# Side-chain swaps in a minibinder against an MmcQ/YjbR family protein

A site built largely from loops, with aromatic and aliphatic side chains lying among charged ones, poses a mixed chemical problem: a binder must cover the nonpolar surface without leaving polar groups buried and unpaired. Here the site belongs to an MmcQ/YjbR family DNA-binding protein from Lactobacillaceae, and the binder is a helical miniprotein of 83 residues. All complexes are modeled, and all binding outcomes are predicted from them rather than measured.

Target sequence: MQLAELVELVVDHTDGYECFPFNKPTRHEKIIWHVVKHQSNDKIIAMVFEKDDELLIDLKLTIEHGQQMRLIRGVEPGFHMNKEHWNTVYVNATDLTVNELINMIKESAELTI

Starting binder: SEELKRARARELAERLIEAARESGDPEIEYYVKEAKDMHEDGLSVDALLSLLADIAAADPEMMRIFKRLYVEFKERVAADEAQ

This is the structural model for those sequences.
């Protein structure tokens, strides 16, 4: 899965919109974050980024659900986010199914209202 | 504690917003406010501080202020952990 496809997946299953809060054309940008926020309240649903040629997404889950999902290969405590609720998925290396990923995206949107 | 560390990082961001406002730098003020809001939404302390450094780097005076606030942040966190 490519980065643009992952962002589209998040937007298509939520009320989200993609933004780049820190990447204007006129800046020296060291930070490339594809942030998906709720249209309704501007809270973060997901953060999509690449690291070491891996495609990564940060998603919020309940603490208990996150602990269960972290038993799956390619689901780790959140990078760049608070690790109690936020989880990082290595999208192209995980044993998660696409349906499981979509369910996590929907939960992240529900928990961030 | 992590809760106290987050509060200290929020204070740093707030002081950086004030400094940007006083220097008449509305672009830096905007981005620091965005970073602070992301921190309240769950961005970690380490990610917030790295982001604030990148934002402040756009202006040498703002970077100088950030470095001073970061030293103070570290001192406060160290003092909190010693209690």
């Amino acid at each position: 899965m490519q980065l643009a496809e992952l962002v589209e997946l998040v937007v298509d299953h939520t009320d989200g919109y993609e933004c780049f809060p820190f990447n204007k054309p006129t800046r020296h940008e060291k930070i490339i974050w594809h942030v998906v926020k709720h249209q309704s309240n501007d809270k973060i649903i997901a953060m999509v980024f690449e690291k070491d040629d891996e495609l990564l997404i940060d998603l919020k889950l309940t603490i208990e659900h996150g602990q269960q999902m972290r038993l799956i290969r390619g689901v780790e405590p959140g990078f760049h986010m608070n690790k109690e609720h936020w989880n990082t998925v290595y999208v192209n290396a995980t044993d998660l199914t696409v349906n499981e990923l979509i369910n996590m995206i929907k939960e992240s949107a529900e928990l961030t209202i | 504690s992590e809760e106290l560390k987050r509060a200290r990082a929020r204070e740093l961001a707030e002081r950086l917003i004030e400094a940007a406002r006083e220097s008449g730098d509305p672009e830096i003020e905007y981005y620091v406010k965005e970073a602070k809001d992301m921190h309240e939404d769950g961005l970690s302390v380490d990610a917030l501080l790295s982001l604030l450094a990148d934002i402040a780097a756009a202006d040498p005076e703002m970077m100088r202020i950030f470095k001073r606030l970061y030293v103070e942040f570290k001192e406060r966190v160290a003092a909190d952990e010693a209690q």

The starting binder meets the target through helix 2, helix 3 and the loop between them. Every swap is made in the incumbent, the best binder so far, and is carried forward only if the new design replaces it.

## 1. A35L

Binder Ala35, in helix 2, rests against target Phe22. Relative to the incumbent, A35L is predicted to be worse. The model gives no reliable placement, but leucine may be too bulky for a space that accommodates a methyl group.

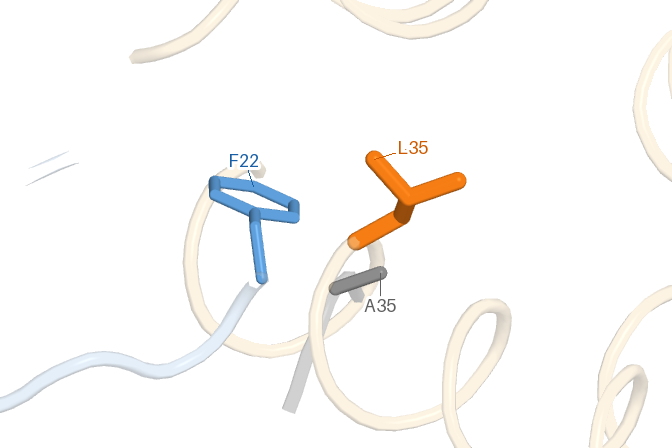
A35L beside target Phe22, with the old side chain gray, the new one orange and target residues blue. Each close-up shows one of several predicted models, with close polar atoms joined by dashes; the discussion ignores those that don't recur across predictions.

## 2. D41A, G42S and S44A

Binder Asp41, in helix 2, touches target Lys43 and Ile44. In the binder loop, Gly42 and Ser44 form backbone hydrogen bonds with target Asn82 and His80, respectively, and Ser44 also meets target Met81. The three swaps are expected to lower affinity. Their new contacts are uncertain, and no single swap can be blamed.

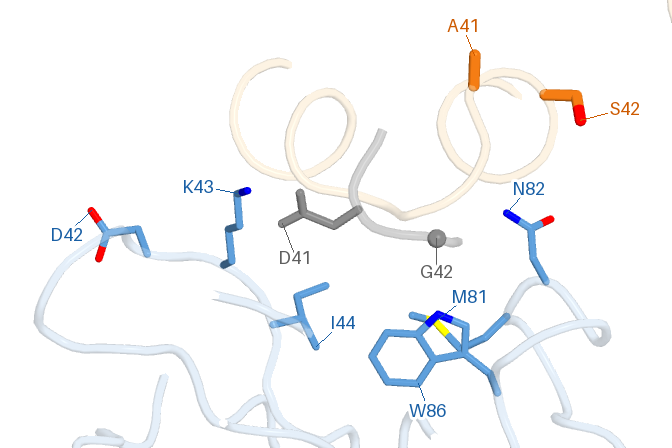
D41A and G42S, overlaid on the earlier pose, near target Lys43, Ile44 and Asn82.

## 3. D41W

Binder Asp41 alone changes, next to target Lys43 and Ile44. Introducing D41W lowers predicted affinity. No dependable pose emerges; a large indole plausibly suits this lysine-flanked position less well than a small carboxylate.

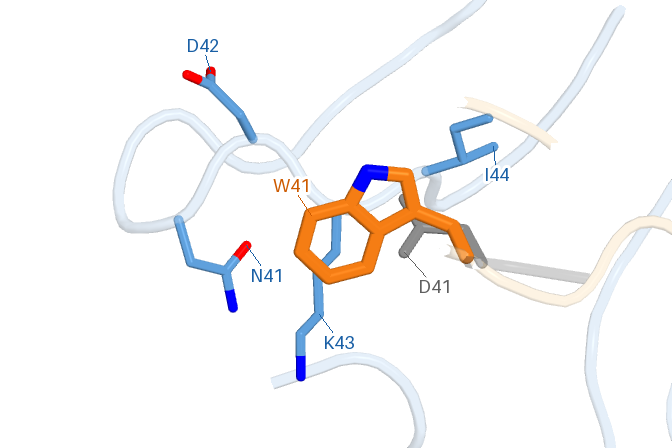
D41W with target Asn41, Asp42, Lys43 and Ile44.

## 4. G42Y and D54W

Binder Gly42 bonds to the backbone of target Asn82, while Asp54, in helix 3, grazes target Arg27. The pair of aromatic swaps compares unfavorably with the incumbent in the prediction. Neither ring can be placed reliably, so contacts do not explain the loss.

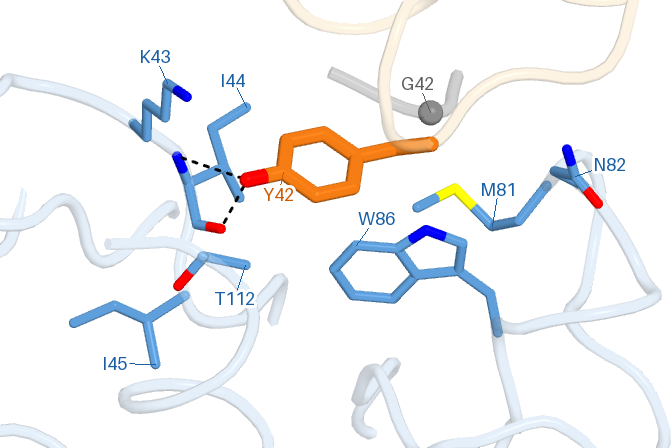
G42Y amid target residues including Ile44, Met81, Asn82 and Trp86.

## 5. L43E and D54N

Binder Leu43, in the loop, lies against target Trp33 and Met81, and Asp54 just reaches target Arg27. These swaps are expected to weaken binding. The geometry is unresolved, although putting a carboxylate among nonpolar groups is a plausible cost.

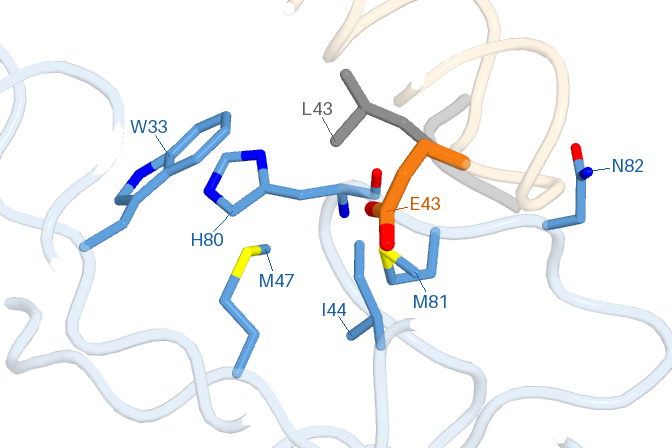
L43E, overlaid on the earlier pose, near target Trp33, Met47 and Met81.

## 6. R6E, S44V and L51A

Binder Arg6, in helix 1, brushes target Asn82; Ser44 meets target His80 and Met81; and Leu51, in helix 3, covers target Phe22 and Trp33. Introducing all three swaps reduces computed affinity. Without a trustworthy pose, lost nonpolar coverage from the leucine is only one possible cause.

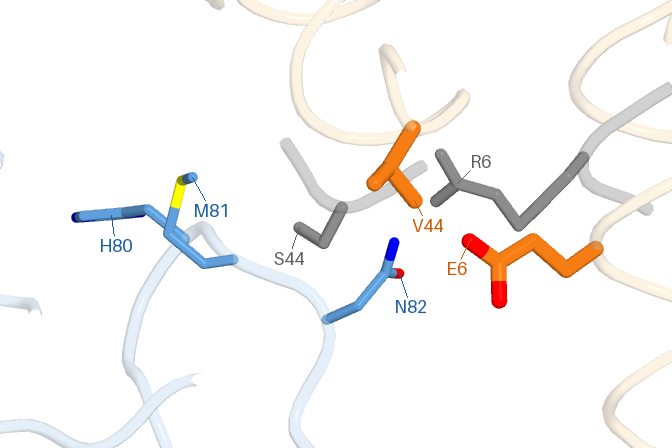
S44V and R6E, overlaid on the earlier pose, with target His80, Met81 and Asn82.

## 7. E34K and R64G

Binder Glu34, in helix 2, touches target Phe22 and forms a salt bridge with target Lys37, whereas Arg64, in helix 4, has no stable target partner. Against the incumbent, this design is predicted to be worse. Its placement is uncertain; repulsion between lysines or a helix loosened by glycine could contribute.

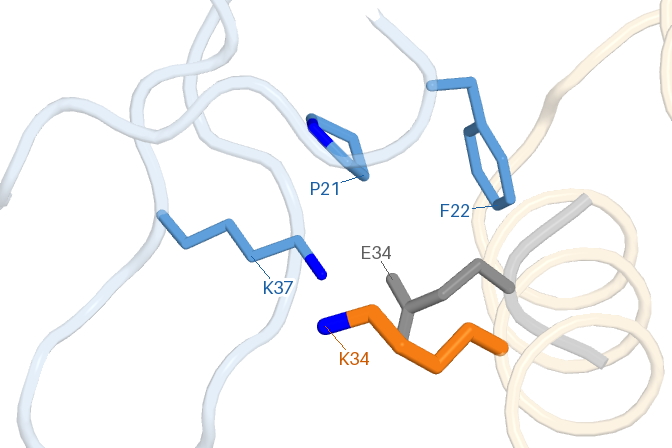
E34K with target Pro21, Phe22 and Lys37.

## 8. G42Y

Binder Gly42, the backbone partner of target Asn82, now changes alone. G42Y is expected to lower affinity, even without the D54W of design 4. The new contacts are unresolved, but the loop may need glycine's small size or backbone freedom.

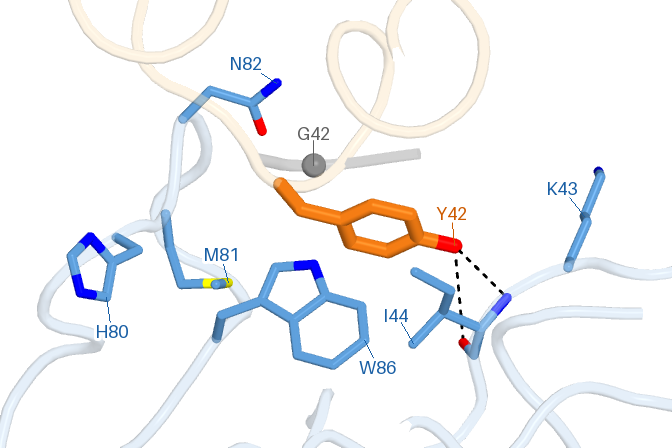
G42Y near target Ile44, His80, Met81, Asn82 and Trp86.

## 9. A7R and E27V

Binder Ala7, in helix 1, makes no lasting target contact, and Glu27, in helix 2, lightly touches target Lys24. Introducing these swaps weakens predicted binding. No clear pose results, though both make the binder more positive, which may suit this lysine-rich site poorly.

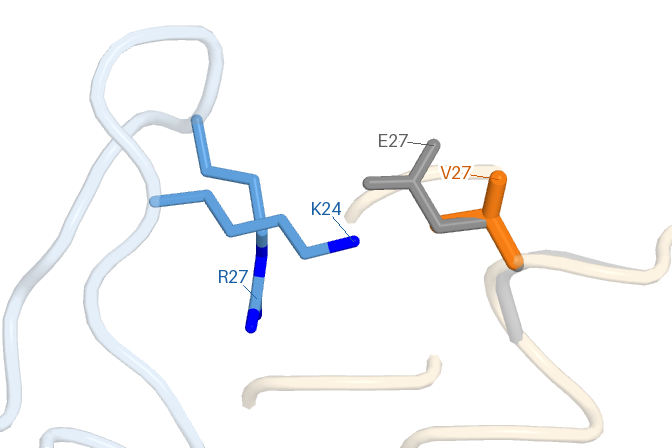
E27V, overlaid on the earlier pose, with target Lys24 and Arg27.

## 10. D54T

Binder Asp54 has only marginal contact with target Arg27. D54T is predicted to be roughly equivalent to the incumbent and is not kept. Threonine's contacts are uncertain, but the tie suggests that the aspartate contributes little in this background.

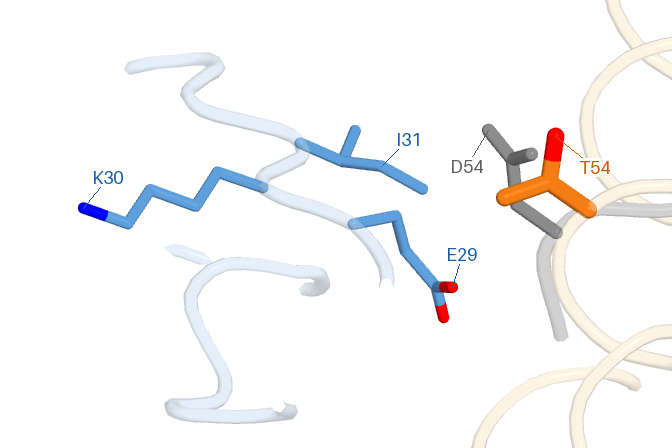
D54T with target Glu29, Lys30 and Ile31.

## 11. E34F, M38L and D41Q

In binder helix 2, Glu34 meets target Phe22 and Lys37; Met38 sits among target Pro21, Phe22, Trp33 and Ile44; and Asp41 meets target Lys43 and Ile44. Together the swaps are expected to reduce affinity. The complex is poorly defined, but removing two carboxylates near target lysines may be costly.

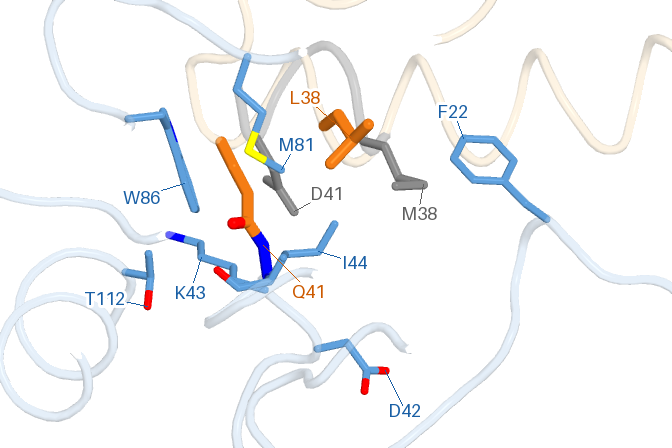
D41Q and M38L near target Phe22, Lys43, Ile44 and Met81.

## 12. M38S and A58E

Binder Met38 touches target Pro21, Phe22, Trp33 and Ile44, while Ala58, in helix 3, has no consistent target partner. Introducing M38S and A58E raises predicted affinity, and this design becomes the incumbent.

Ser38 retains only target Phe22, and Glu58 grazes target Arg27. Binder Glu34 loses contact with target Phe22, as does binder Leu43 with target Trp33. These thinner contacts do not readily explain the gain. Attraction to the arginine or relief of crowding around the methionine may help, but neither swap is isolated.

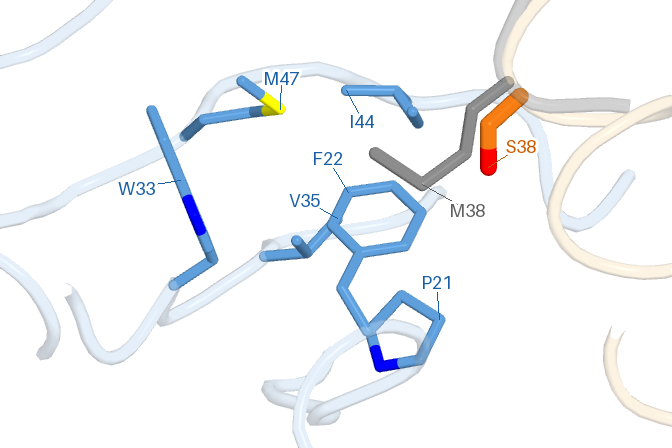
M38S near target Pro21, Phe22, Trp33 and Ile44.

## 13. Y31M and L43V

In the incumbent, Tyr31 of helix 2 leans on target Lys24, and Leu43 on target Met81. By comparison, the double swap is predicted to be far worse. It yields no reliable pose; the two smaller side chains may cover their partners less well.

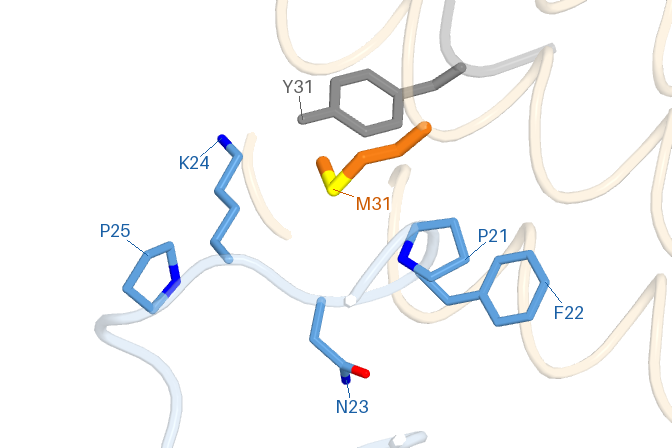
Y31M beside the target stretch from Pro21 to Pro25.

## 14. E58F

Binder Glu58 lies just within reach of target Arg27. E58F is expected to lower affinity. The ring's position is uncertain, but the result is consistent with a useful negative charge near that arginine.

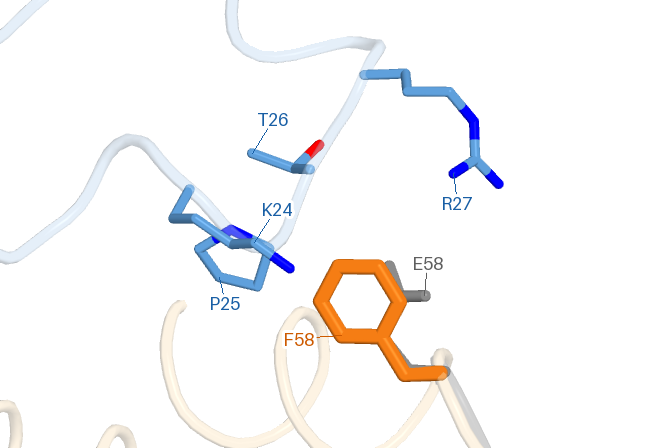
E58F, overlaid on the earlier pose, with target Lys24, Pro25, Thr26 and Arg27.

## 15. S44G

Binder Ser44 shares a backbone hydrogen bond with target His80 and touches target Met81. Introducing S44G sharply lowers computed affinity. The new contacts are unresolved. Glycine could in principle keep the backbone bond, so the cost may come from the missing side chain or a more flexible loop.

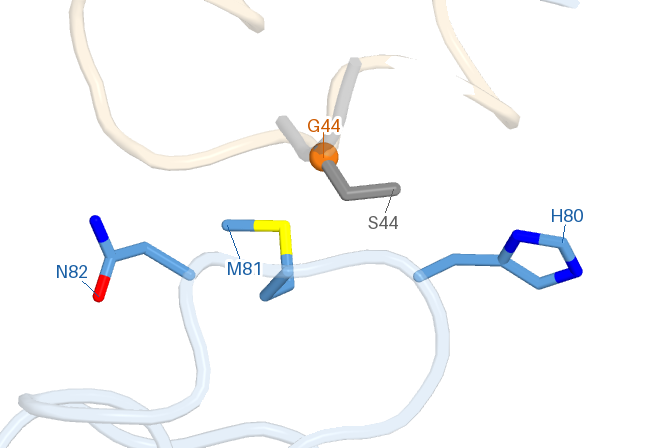
S44G with target His80, Met81 and Asn82.

## 16. A47F

Binder Ala47, in helix 3, touches only target His80. Against the incumbent, A47F is predicted to be far better, and it is carried forward.

Phe47 keeps that contact and also reaches target Phe22, Trp33 and Met47, while binder Leu43 gains contact with target Phe22. The ring probably fills an aromatic-lined hollow that alanine leaves open, burying nonpolar surface on both partners. As the only swap, it takes the credit.

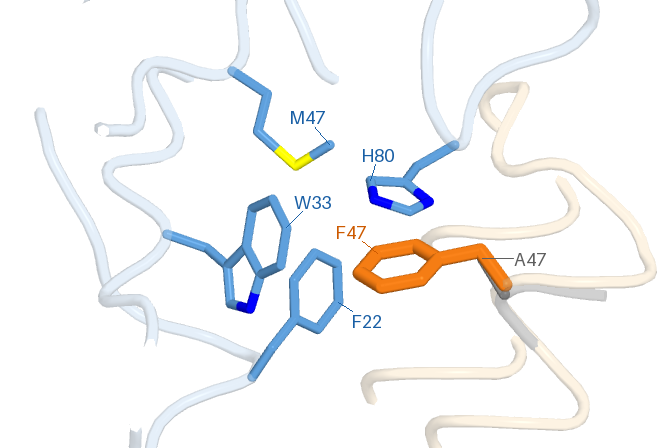
A47F with target Phe22, Trp33, Met47 and His80.

## 17. E2L, Y30S and I55Y

Binder Glu2, in helix 1, and Tyr30, in helix 2, make no persistent target contacts; Ile55, in helix 3, skims target Arg27. The three swaps are expected to raise affinity, and all pass into the incumbent.

Leu2 now touches target Glu84, Tyr55 lies against target Lys24, and Ser30 remains without a steady partner. Binder Glu34 shifts its salt bridge from target Lys37 to target Lys24, which binder Glu27 releases. Binder Leu51 and Asp54 both settle against target Arg27. A closer fit to this basic target loop may explain the gain, though the swaps cannot be credited separately.

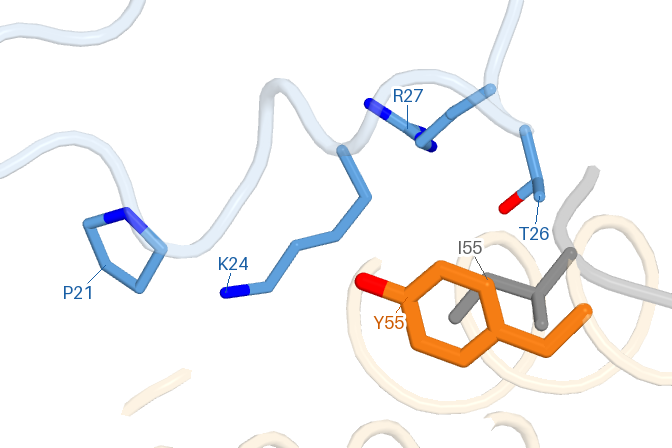
I55Y with target Pro21, Lys24, Thr26 and Arg27.

## 18. D41V, L43V and S44E

Binder Asp41 touches target Lys43 and Ile44, Leu43 touches target Phe22, and Ser44 touches target His80 and Met81. The aspartate and serine side chains also hydrogen-bond to the target backbone, at Ile44 and His80 respectively. Introducing these swaps greatly reduces predicted affinity.

Both side-chain hydrogen bonds vanish, and Val43 touches target Met81 instead of Phe22. Val41 gains a backbone hydrogen bond to target Trp86, Glu44 forms a salt bridge with target Lys83, and binder Glu34 returns from target Lys24 to Lys37. The new polar contacts apparently fail to compensate for what is lost.

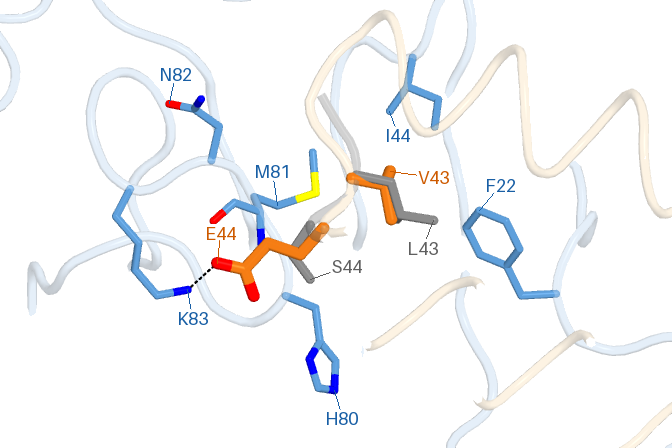
S44E and L43V near target Phe22, His80, Met81 and Lys83.

## 19. G42S and L51V

Binder Gly42 bonds to the backbone of target Asn82, and Leu51 lies against target Phe22 and Arg27. Relative to the incumbent, this pair is predicted to be far worse.

Both positions keep their partners. Ser42 adds target Trp86, binder Leu43 adds target Met81, and binder Tyr55 bonds to the backbone of target Pro21. However, binder Asp41 loses its contacts with target Lys43 and Ile44, including the hydrogen bond. The serine may displace its neighbor, although the shorter valine could also contribute.

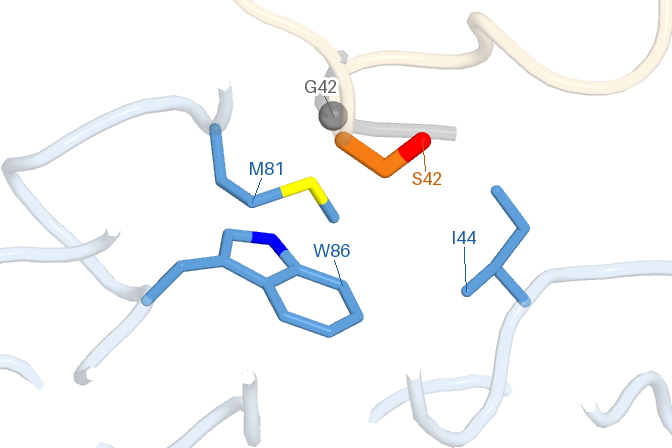
G42S with target Ile44, Met81 and Trp86.

## What the target wants from a binder

Design 17 is the best overall, carrying E2L, Y30S, M38S, A47F, I55Y and A58E. It is predicted to bind far better than the starting binder, and its interface is modeled with confidence.

Final binder: SLELKRARARELAERLIEAARESGDPEIESYVKEAKDSHEDGLSVDFLLSLLADYAAEDPEMMRIFKRLYVEFKERVAADEAQ

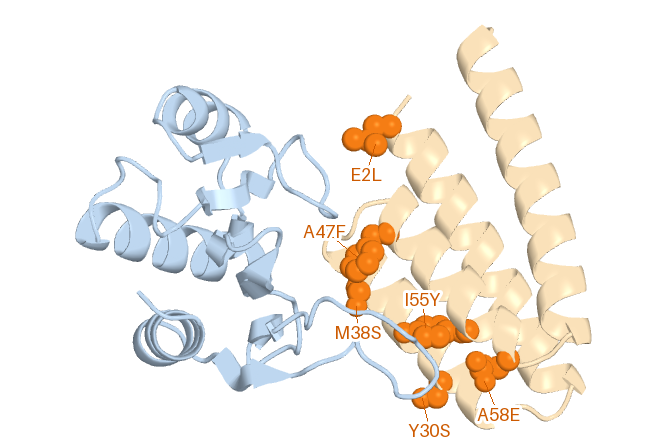
The whole final complex, with the target pale blue, the binder pale orange and side chains that differ from the start as orange spheres.

The predictions favor a nonpolar center: an aromatic ring at binder position 47 against target Phe22, Trp33 and His80, supported by leucines at 43 and 51. Beside it, they favor binder Asp41, Gly42 and Ser44, compact residues that hydrogen-bond to the target backbone at Ile44, Asn82 and His80.

Around target Lys24 and Arg27, the favored binder offers tyrosines at 31 and 55 and acidic side chains at 34, 54 and 58. Among these, only Glu58 is supported by a single swap, and Asp54 appears replaceable in the starting binder. Binder Leu2, Ser30, Ser38 and Tyr55 are favored only as parts of combinations.

The predictions argue against added bulk at binder positions 35, 41 and 42 and against glycine at 44. With less certainty, because the swaps come in groups, they also disfavor shortening either leucine or placing a positive charge at 34.